Mutating a nanobody against a RelE/ParE family toxin

The target is a type II toxin-antitoxin system RelE/ParE family toxin from an Anaerolineae bacterium.

Target sequence: MAGYKVVLSKRASKGLARLSPAARRTAEQVIETYLTTTPLTPIPGKTKRLRGKLAYLMQYDLSYGDRLWYWVDQAEHKVYIEYIGPHP

Starting nanobody, numbered sequentially along the chain: EVQLVESGGGLVQAGGSLRLSCAASGFTISNALVYWYRQAPGKEREWVAAIYMDGDTDYADSVKGRFTISRDNSKNTVYLQMNSLKPEDTAVYYCNVLALGKTGSIKTYWGQGTQVTVSS

All structures and effects described here are computed predictions, and none has been confirmed by experiment.

1. Following Ser105Tyr + Thr108Phe in the binder's CDR3, predicted binding is greatly enhanced. The small original side chains only graze the target. Tyr105 now lies against target Gly3, Tyr4 and Thr36 and hydrogen-bonds to the Gly3 backbone. Phe108 covers target Leu16, Arg24, Glu28, Ile31 and Glu32, with a backbone hydrogen bond to Glu32. Binder Trp110 gains a hydrogen bond to target Glu28, while binder Asp58 loses its salt bridge to target Lys14. The rings probably bury surface that was left open, though their shares cannot be separated. This variant becomes the incumbent, the best design so far.

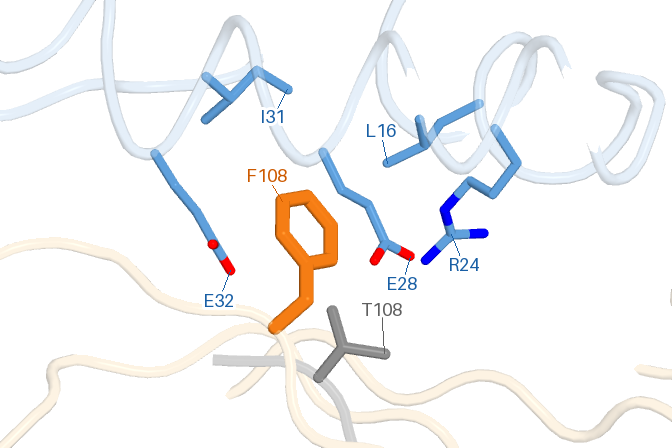
Thr108Phe beside target Leu16, Arg24, Glu28, Ile31 and Glu32, with the old side chain gray, the new one orange and target residues blue. Only one of the repeated predictions is pictured each time, with dashes for its possible hydrogen bonds; the text follows the consensus of the predictions, so the two can differ.

2. Asn96Arg leaves the nanobody a much weaker predicted binder. Asn96, in CDR3, hydrogen-bonds to target Arg24, whereas the variant has no reliable docked structure. A long, positive side chain facing another arginine plausibly brings both crowding and repulsion. Asn96 stays.

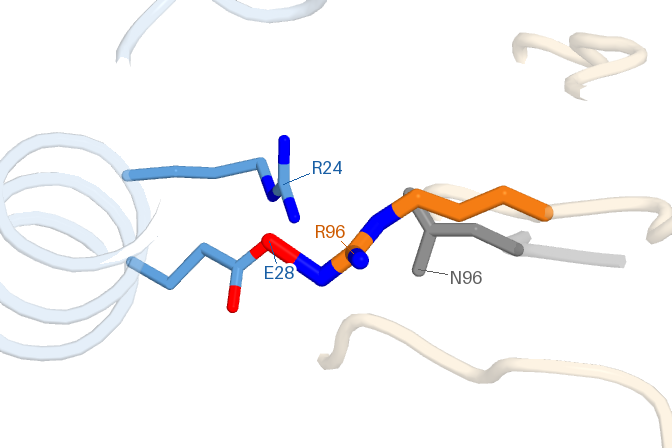
Asn96Arg with target Arg24 and Glu28.

3. If we introduce Ile106Leu in CDR3, we see tighter modelled binding. Isoleucine packs against target Val6 and Ile31, while leucine keeps only Val6, so the contacts do not explain the gain. Moving the branch away from the backbone may suit this hydrophobic patch. Leu106 is carried forward.

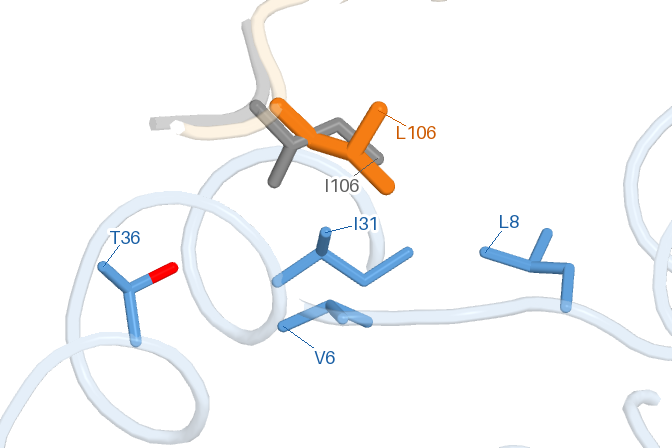
Ile106Leu with target Val6, Leu8, Ile31 and Thr36.

4. The predicted interaction between the target and the Thr103Ser + Tyr105Leu variant suffers. Neither residue at CDR3 position 103 holds a steady contact. Leu105 merely brushes target Ala2 and Thr36, giving up tyrosine's broad packing and its hydrogen bond to target Gly3. Hydrogen bonds from binder Tyr37 to target Ala17 and binder Gly104 to target Lys5 also disappear. Losing the tyrosine is the likelier cause, and the incumbent stands.

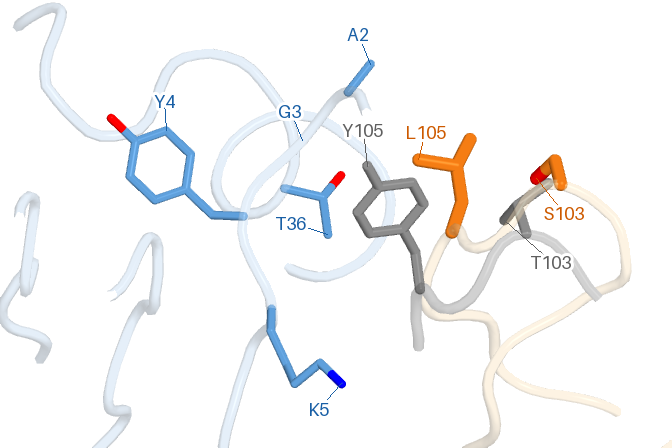
Tyr105Leu + Thr103Ser with target Ala2, Gly3, Tyr4, Lys5 and Thr36.

5. With Asn96Asp + Lys107His, both in CDR3, predicted binding weakens. Asp96 turns the hydrogen bond with target Arg24 into a salt bridge, and His107 adds a hydrogen bond to target Glu32, against which lysine only packed. However, binder Trp110 loses its bond to target Glu28. The new polar pairs may not repay the cost of shedding water. Neither mutation is kept.

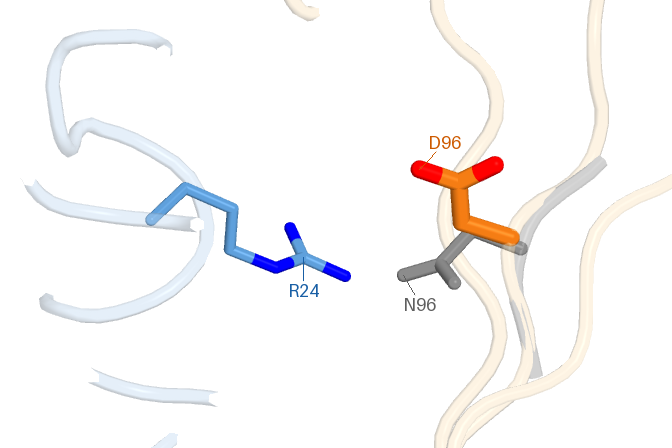
Asn96Asp with target Arg24.

6. Leu106Val + Phe108Tyr sharply weakens predicted affinity, and the variant cannot be placed on the target with confidence. Valine may be too short to replace leucine against target Val6, while tyrosine brings a hydroxyl to the site Phe108 fills around target Leu16 and Ile31. Either could be responsible, and both are discarded.

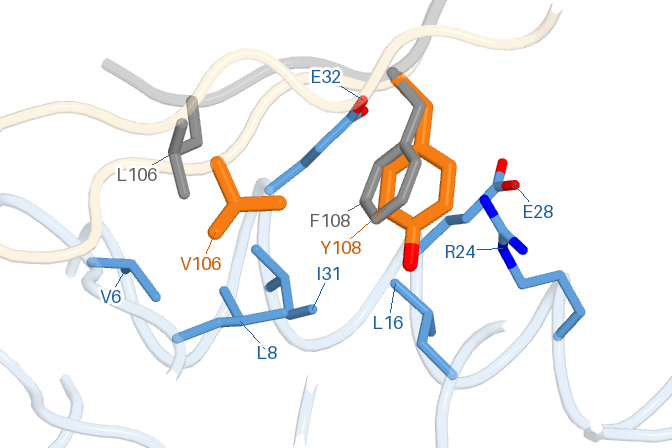
Phe108Tyr + Leu106Val laid onto the earlier design's pose, with target Val6, Leu8, Leu16, Arg24, Glu28, Ile31 and Glu32.

7. Following Lys107Asn + Phe108Ser, predicted binding is greatly reduced, and no dependable complex emerges. Lys107 had rested against target Glu32, and Phe108 had spanned the neighboring helical surface. Serine is far too small to cover that area, which is a likely cause, although the lost positive charge may contribute. The incumbent stays.

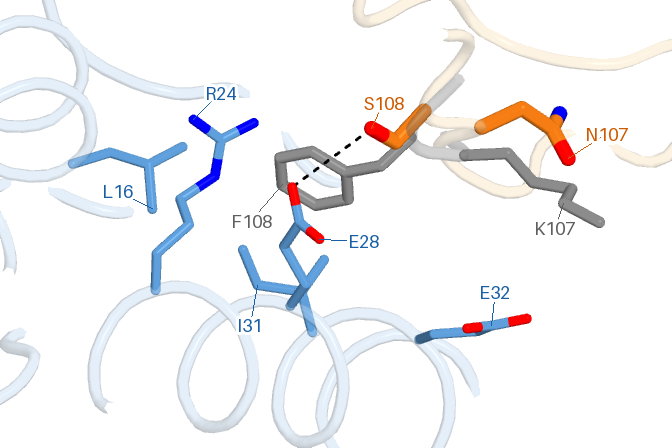
Phe108Ser + Lys107Asn with target Leu16, Arg24, Glu28, Ile31 and Glu32.

8. Asp54Glu + Asp58Tyr, in CDR2, leaves a much weaker predicted binder with no trustworthy placement. In the incumbent, Asp54 forms a salt bridge with target Lys10, and Asp58 lightly touches target Lys14. Glutamate keeps the charge but lengthens its reach, and tyrosine trades charge for bulk. Short acids may suit these lysines better, and both aspartates remain.

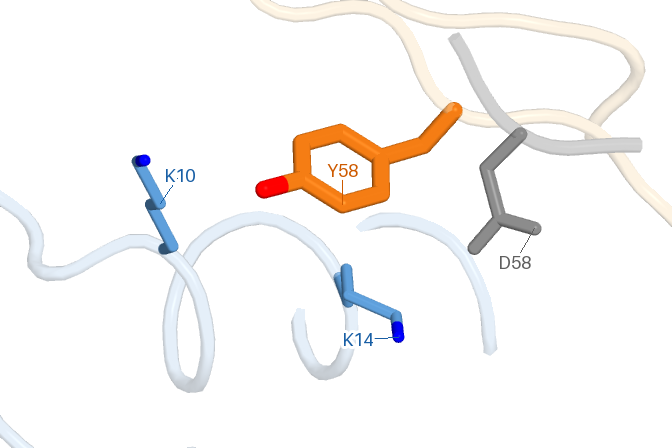
Asp58Tyr with target Lys10 and Lys14.

9. If we introduce Leu98Val + Lys107Arg in CDR3, the model gives tighter binding. Leu98 packed against target Leu8 and Lys107 against target Glu32, but their replacements make only glancing contacts. Around them, binder Leu106 gains target Leu8 and binder Trp110 gains target Arg24, while Phe108 loses its packing on Leu16 and Arg24 and its backbone bond to Glu32. The benefit may come from the loop resettling. This variant is the new incumbent.

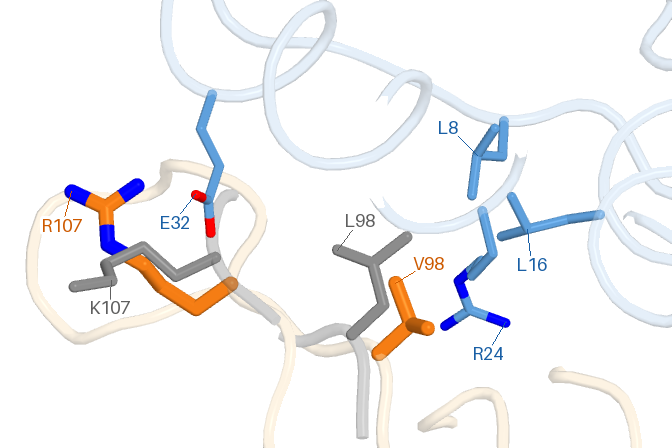
Leu98Val + Lys107Arg with target Leu8, Leu16, Arg24 and Glu32.

10. The modelled interaction between the target and the Tyr35Arg + Thr103Val variant suffers badly, leaving no convincing binding mode. Tyr35, in CDR1, packs against target Leu16 and Ala17 and hydrogen-bonds to the target Ser13 backbone, whereas Thr103 only skims target Lys5. A positive charge on this nonpolar patch near target Arg24 is the more plausible problem. The pair is dropped.

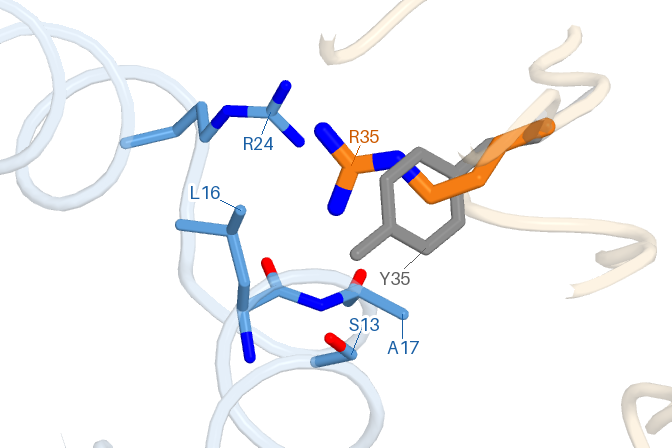
Tyr35Arg laid onto the earlier design's pose, with target Ser13, Leu16, Ala17 and Arg24.

11. With Tyr52Asn + Tyr105Leu, predicted binding weakens greatly. Tyr52, in CDR2, lies across target Lys10, Ser13 and Lys14, but asparagine scarcely reaches Lys10, and binder Asp56 stops packing there too. Leu105 retains target Gly3 and Thr36 but loses Tyr4, Lys5 and the hydrogen bond. Removing rings from separate patches probably compounds the damage. Both tyrosines stay.

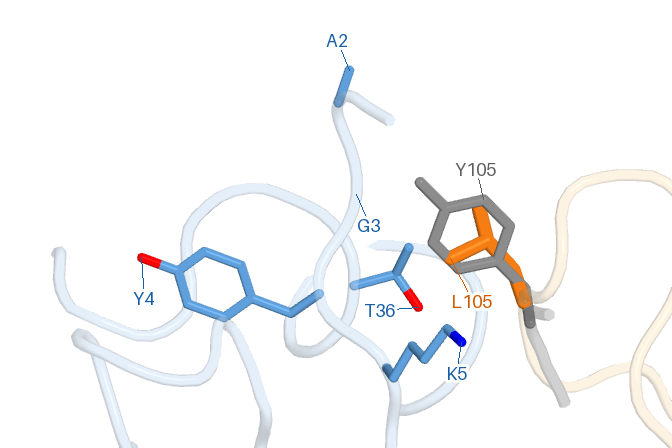
Tyr105Leu with target Ala2, Gly3, Tyr4, Lys5 and Thr36.

12. Asp54Trp + Phe108Trp markedly weakens predicted affinity. Trp108 reaches target Leu16 and Arg24 beyond phenylalanine's contacts and hydrogen-bonds to target Glu32. Trp54 packs against target Lys10 and Ser13 but forfeits the salt bridge. Binder Tyr52 and Asp56 also lose their packing on Lys10, as does binder Leu106 on target Ile31. The bulky rings seem to displace their neighbors, and the incumbent stands.

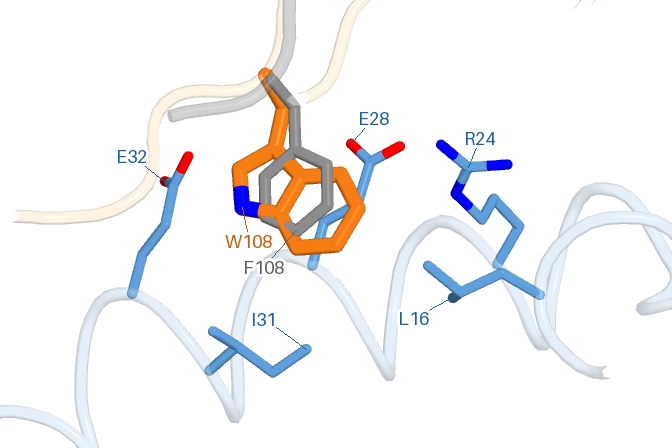
Phe108Trp with target Leu16, Arg24, Glu28, Ile31 and Glu32.

13. Following Thr103Ser alone, predicted binding is essentially unaltered. A faint contact with target Lys5 becomes a hydrogen bond from the binder's backbone, which requires no particular side chain. This supports the inference that Tyr105Leu caused the decline in variant 4, although the incumbent has since changed. Thr103 is retained.

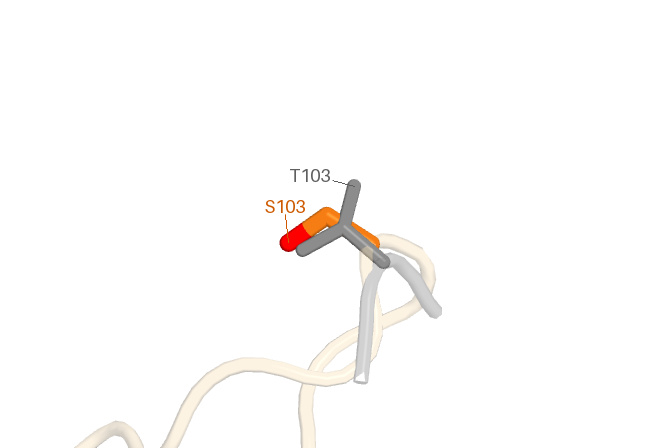
Thr103Ser, with no target residue close enough to be drawn.

14. Leu33Val + Lys102Ser leaves about an equally good predicted binder. Valine in CDR1 packs against target Ser13 as leucine did, and CDR3 position 102 has no steady contact either way. Binder Tyr35 loses its packing on target Leu16, binder Tyr37 its hydrogen bond to target Ala17, and binder Asp58 a salt bridge to target Arg18, apparently at little net cost. The incumbent is unchanged.

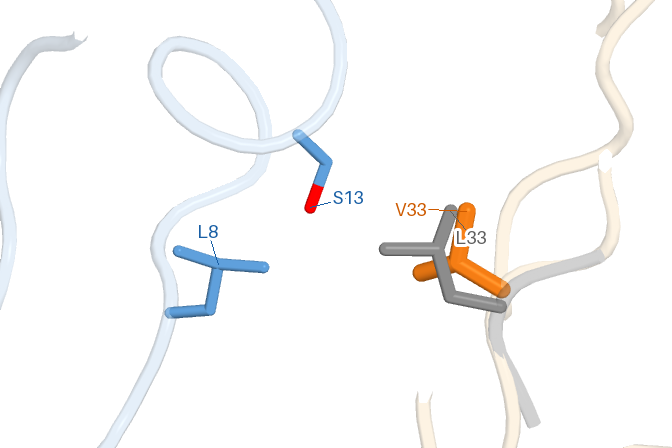
Leu33Val with target Leu8 and Ser13.

15. If we introduce Gly104Pro + Phe108Ile, we see far looser modelled binding and no credible docking. Gly104 sits lightly against target Lys5, and proline would stiffen the loop there and remove a backbone hydrogen-bond donor. Isoleucine lacks the flat face that Phe108 presents to target Glu28, Ile31 and Glu32. Either could explain the loss, and neither is kept.

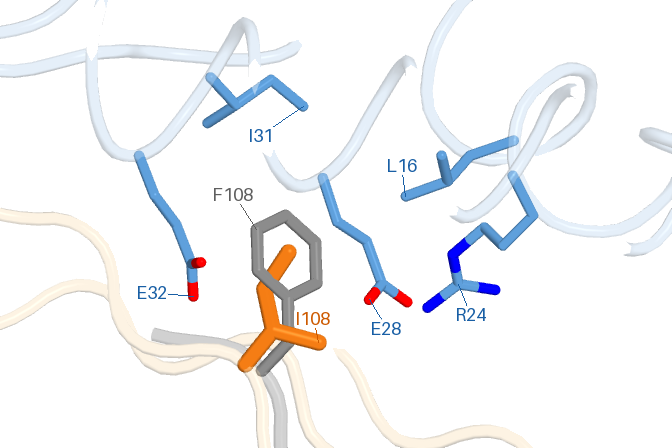
Phe108Ile with target Leu16, Arg24, Glu28, Ile31 and Glu32.

16. The predicted interaction between the target and the Tyr35Gly + Phe108Tyr variant suffers severely, and the binder's position is uncertain. Glycine removes the side chain covering target Leu16 and Ala17 and may loosen the binder's own fold. Tyr108 also featured in variant 6, which casts suspicion on its hydroxyl without isolating it. The incumbent stands.

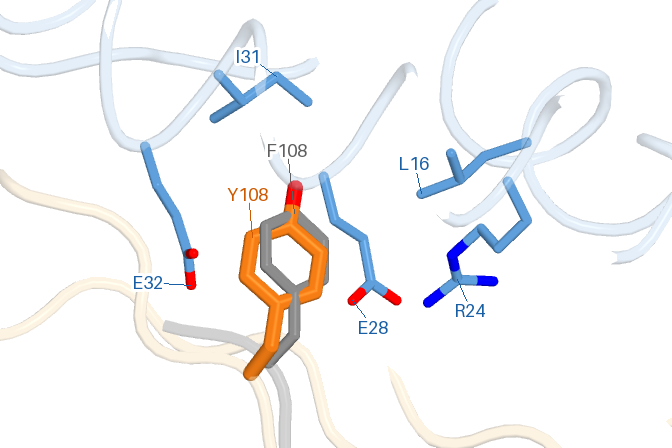
Phe108Tyr laid onto the earlier design's pose, with target Leu16, Arg24, Glu28, Ile31 and Glu32.

17. With Val34Thr in CDR1 + Gly101Asp in CDR3, predicted binding improves. Neither position steadily touches the target before or after, and binder Leu106 loses its packing on target Val6, so the contacts offer no explanation. An effect on loop shape, or added negative charge near a basic target, is possible. Both mutations enter the incumbent.

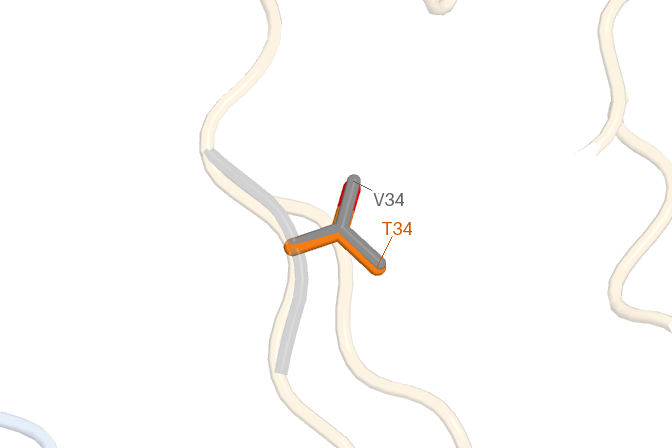
Val34Thr, with no target residue close enough to be drawn.

18. Thr103Ile + Phe108Leu greatly weakens predicted affinity, and the complex cannot be modelled reliably. Thr103 hardly meets target Lys5, so suspicion falls mainly on position 108. Leucine is hydrophobic, but it may not reproduce the ring's fit against target Glu28, Ile31 and Glu32. Both mutations are set aside.

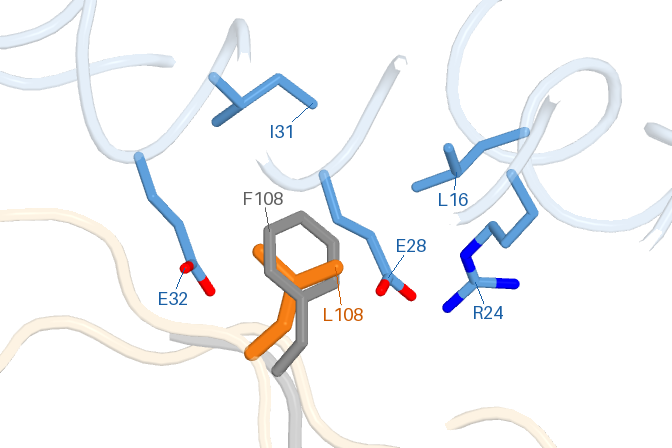
Phe108Leu with target Leu16, Arg24, Glu28, Ile31 and Glu32.

19. Following Tyr35Leu, predicted binding is about the same. Leucine still packs against target Ala17 but gives up target Leu16 and the hydrogen bond to target Ser13. That bond therefore appears dispensable. Together with the arginine and glycine variants, this suggests that nonpolar bulk is what position 35 needs. The incumbent keeps Tyr35.

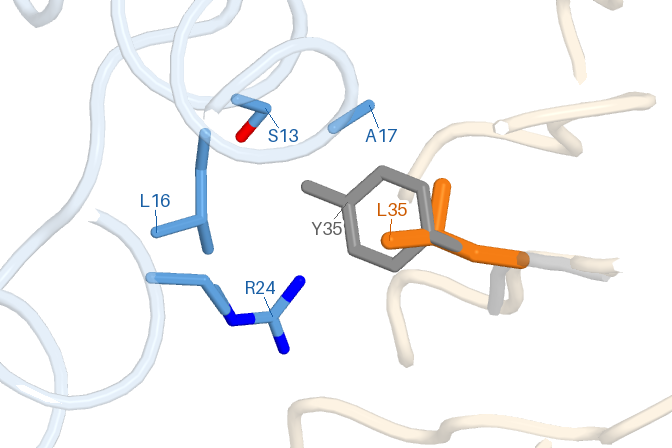
Tyr35Leu with target Ser13, Leu16, Ala17 and Arg24.

The best design overall is variant 17, which carries Val34Thr + Leu98Val + Gly101Asp + Ser105Tyr + Ile106Leu + Lys107Arg + Thr108Phe. It is predicted to bind far better than the starting nanobody, through a confidently modelled interface.

Final sequence: EVQLVESGGGLVQAGGSLRLSCAASGFTISNALTYWYRQAPGKEREWVAAIYMDGDTDYADSVKGRFTISRDNSKNTVYLQMNSLKPEDTAVYYCNVVALDKTGYLRFYWGQGTQVTVSS

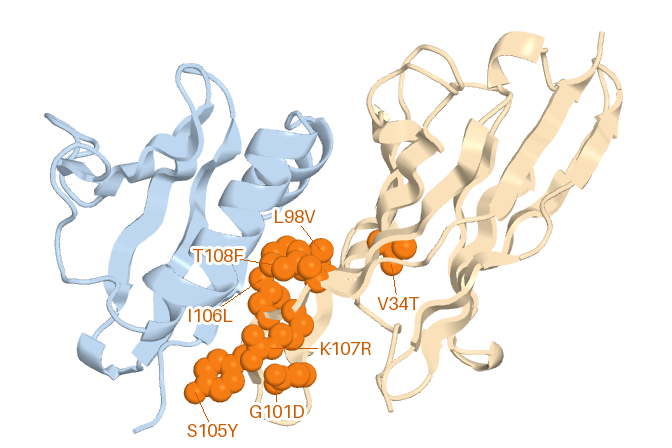
The final complex, with the target pale blue, the binder pale orange and side chains that differ from the start as orange spheres.

Against this target, the predictions favor aromatic coverage from CDR3: Tyr105 over target Gly3 to Lys5 and Thr36, and Phe108 over target Glu28, Ile31 and Glu32, with Leu106 between them against target Leu8. Every variant replacing Phe108 fares much worse, although each carries a second mutation. The favored designs also keep Tyr52, Asp54 and Asp56 around target Lys10, tyrosine or leucine at position 35 against target Ala17, and neutral Asn96 facing target Arg24. Framework residues complete the interface, with Tyr37 and Trp110 at target Arg24, Trp47 on target Ala17 and Arg18, and Glu44 on target Pro21.

Conservative changes at binder positions 33 and 103 appear to be tolerated. The predictions disfavor arginine at position 96 and, less directly, charge or glycine at 35, losing the rings at 52 and 105, and replacing the CDR2 aspartates with larger residues. They also caution against assuming that an added salt bridge or a bigger side chain will help, since either can come at the expense of neighboring contacts.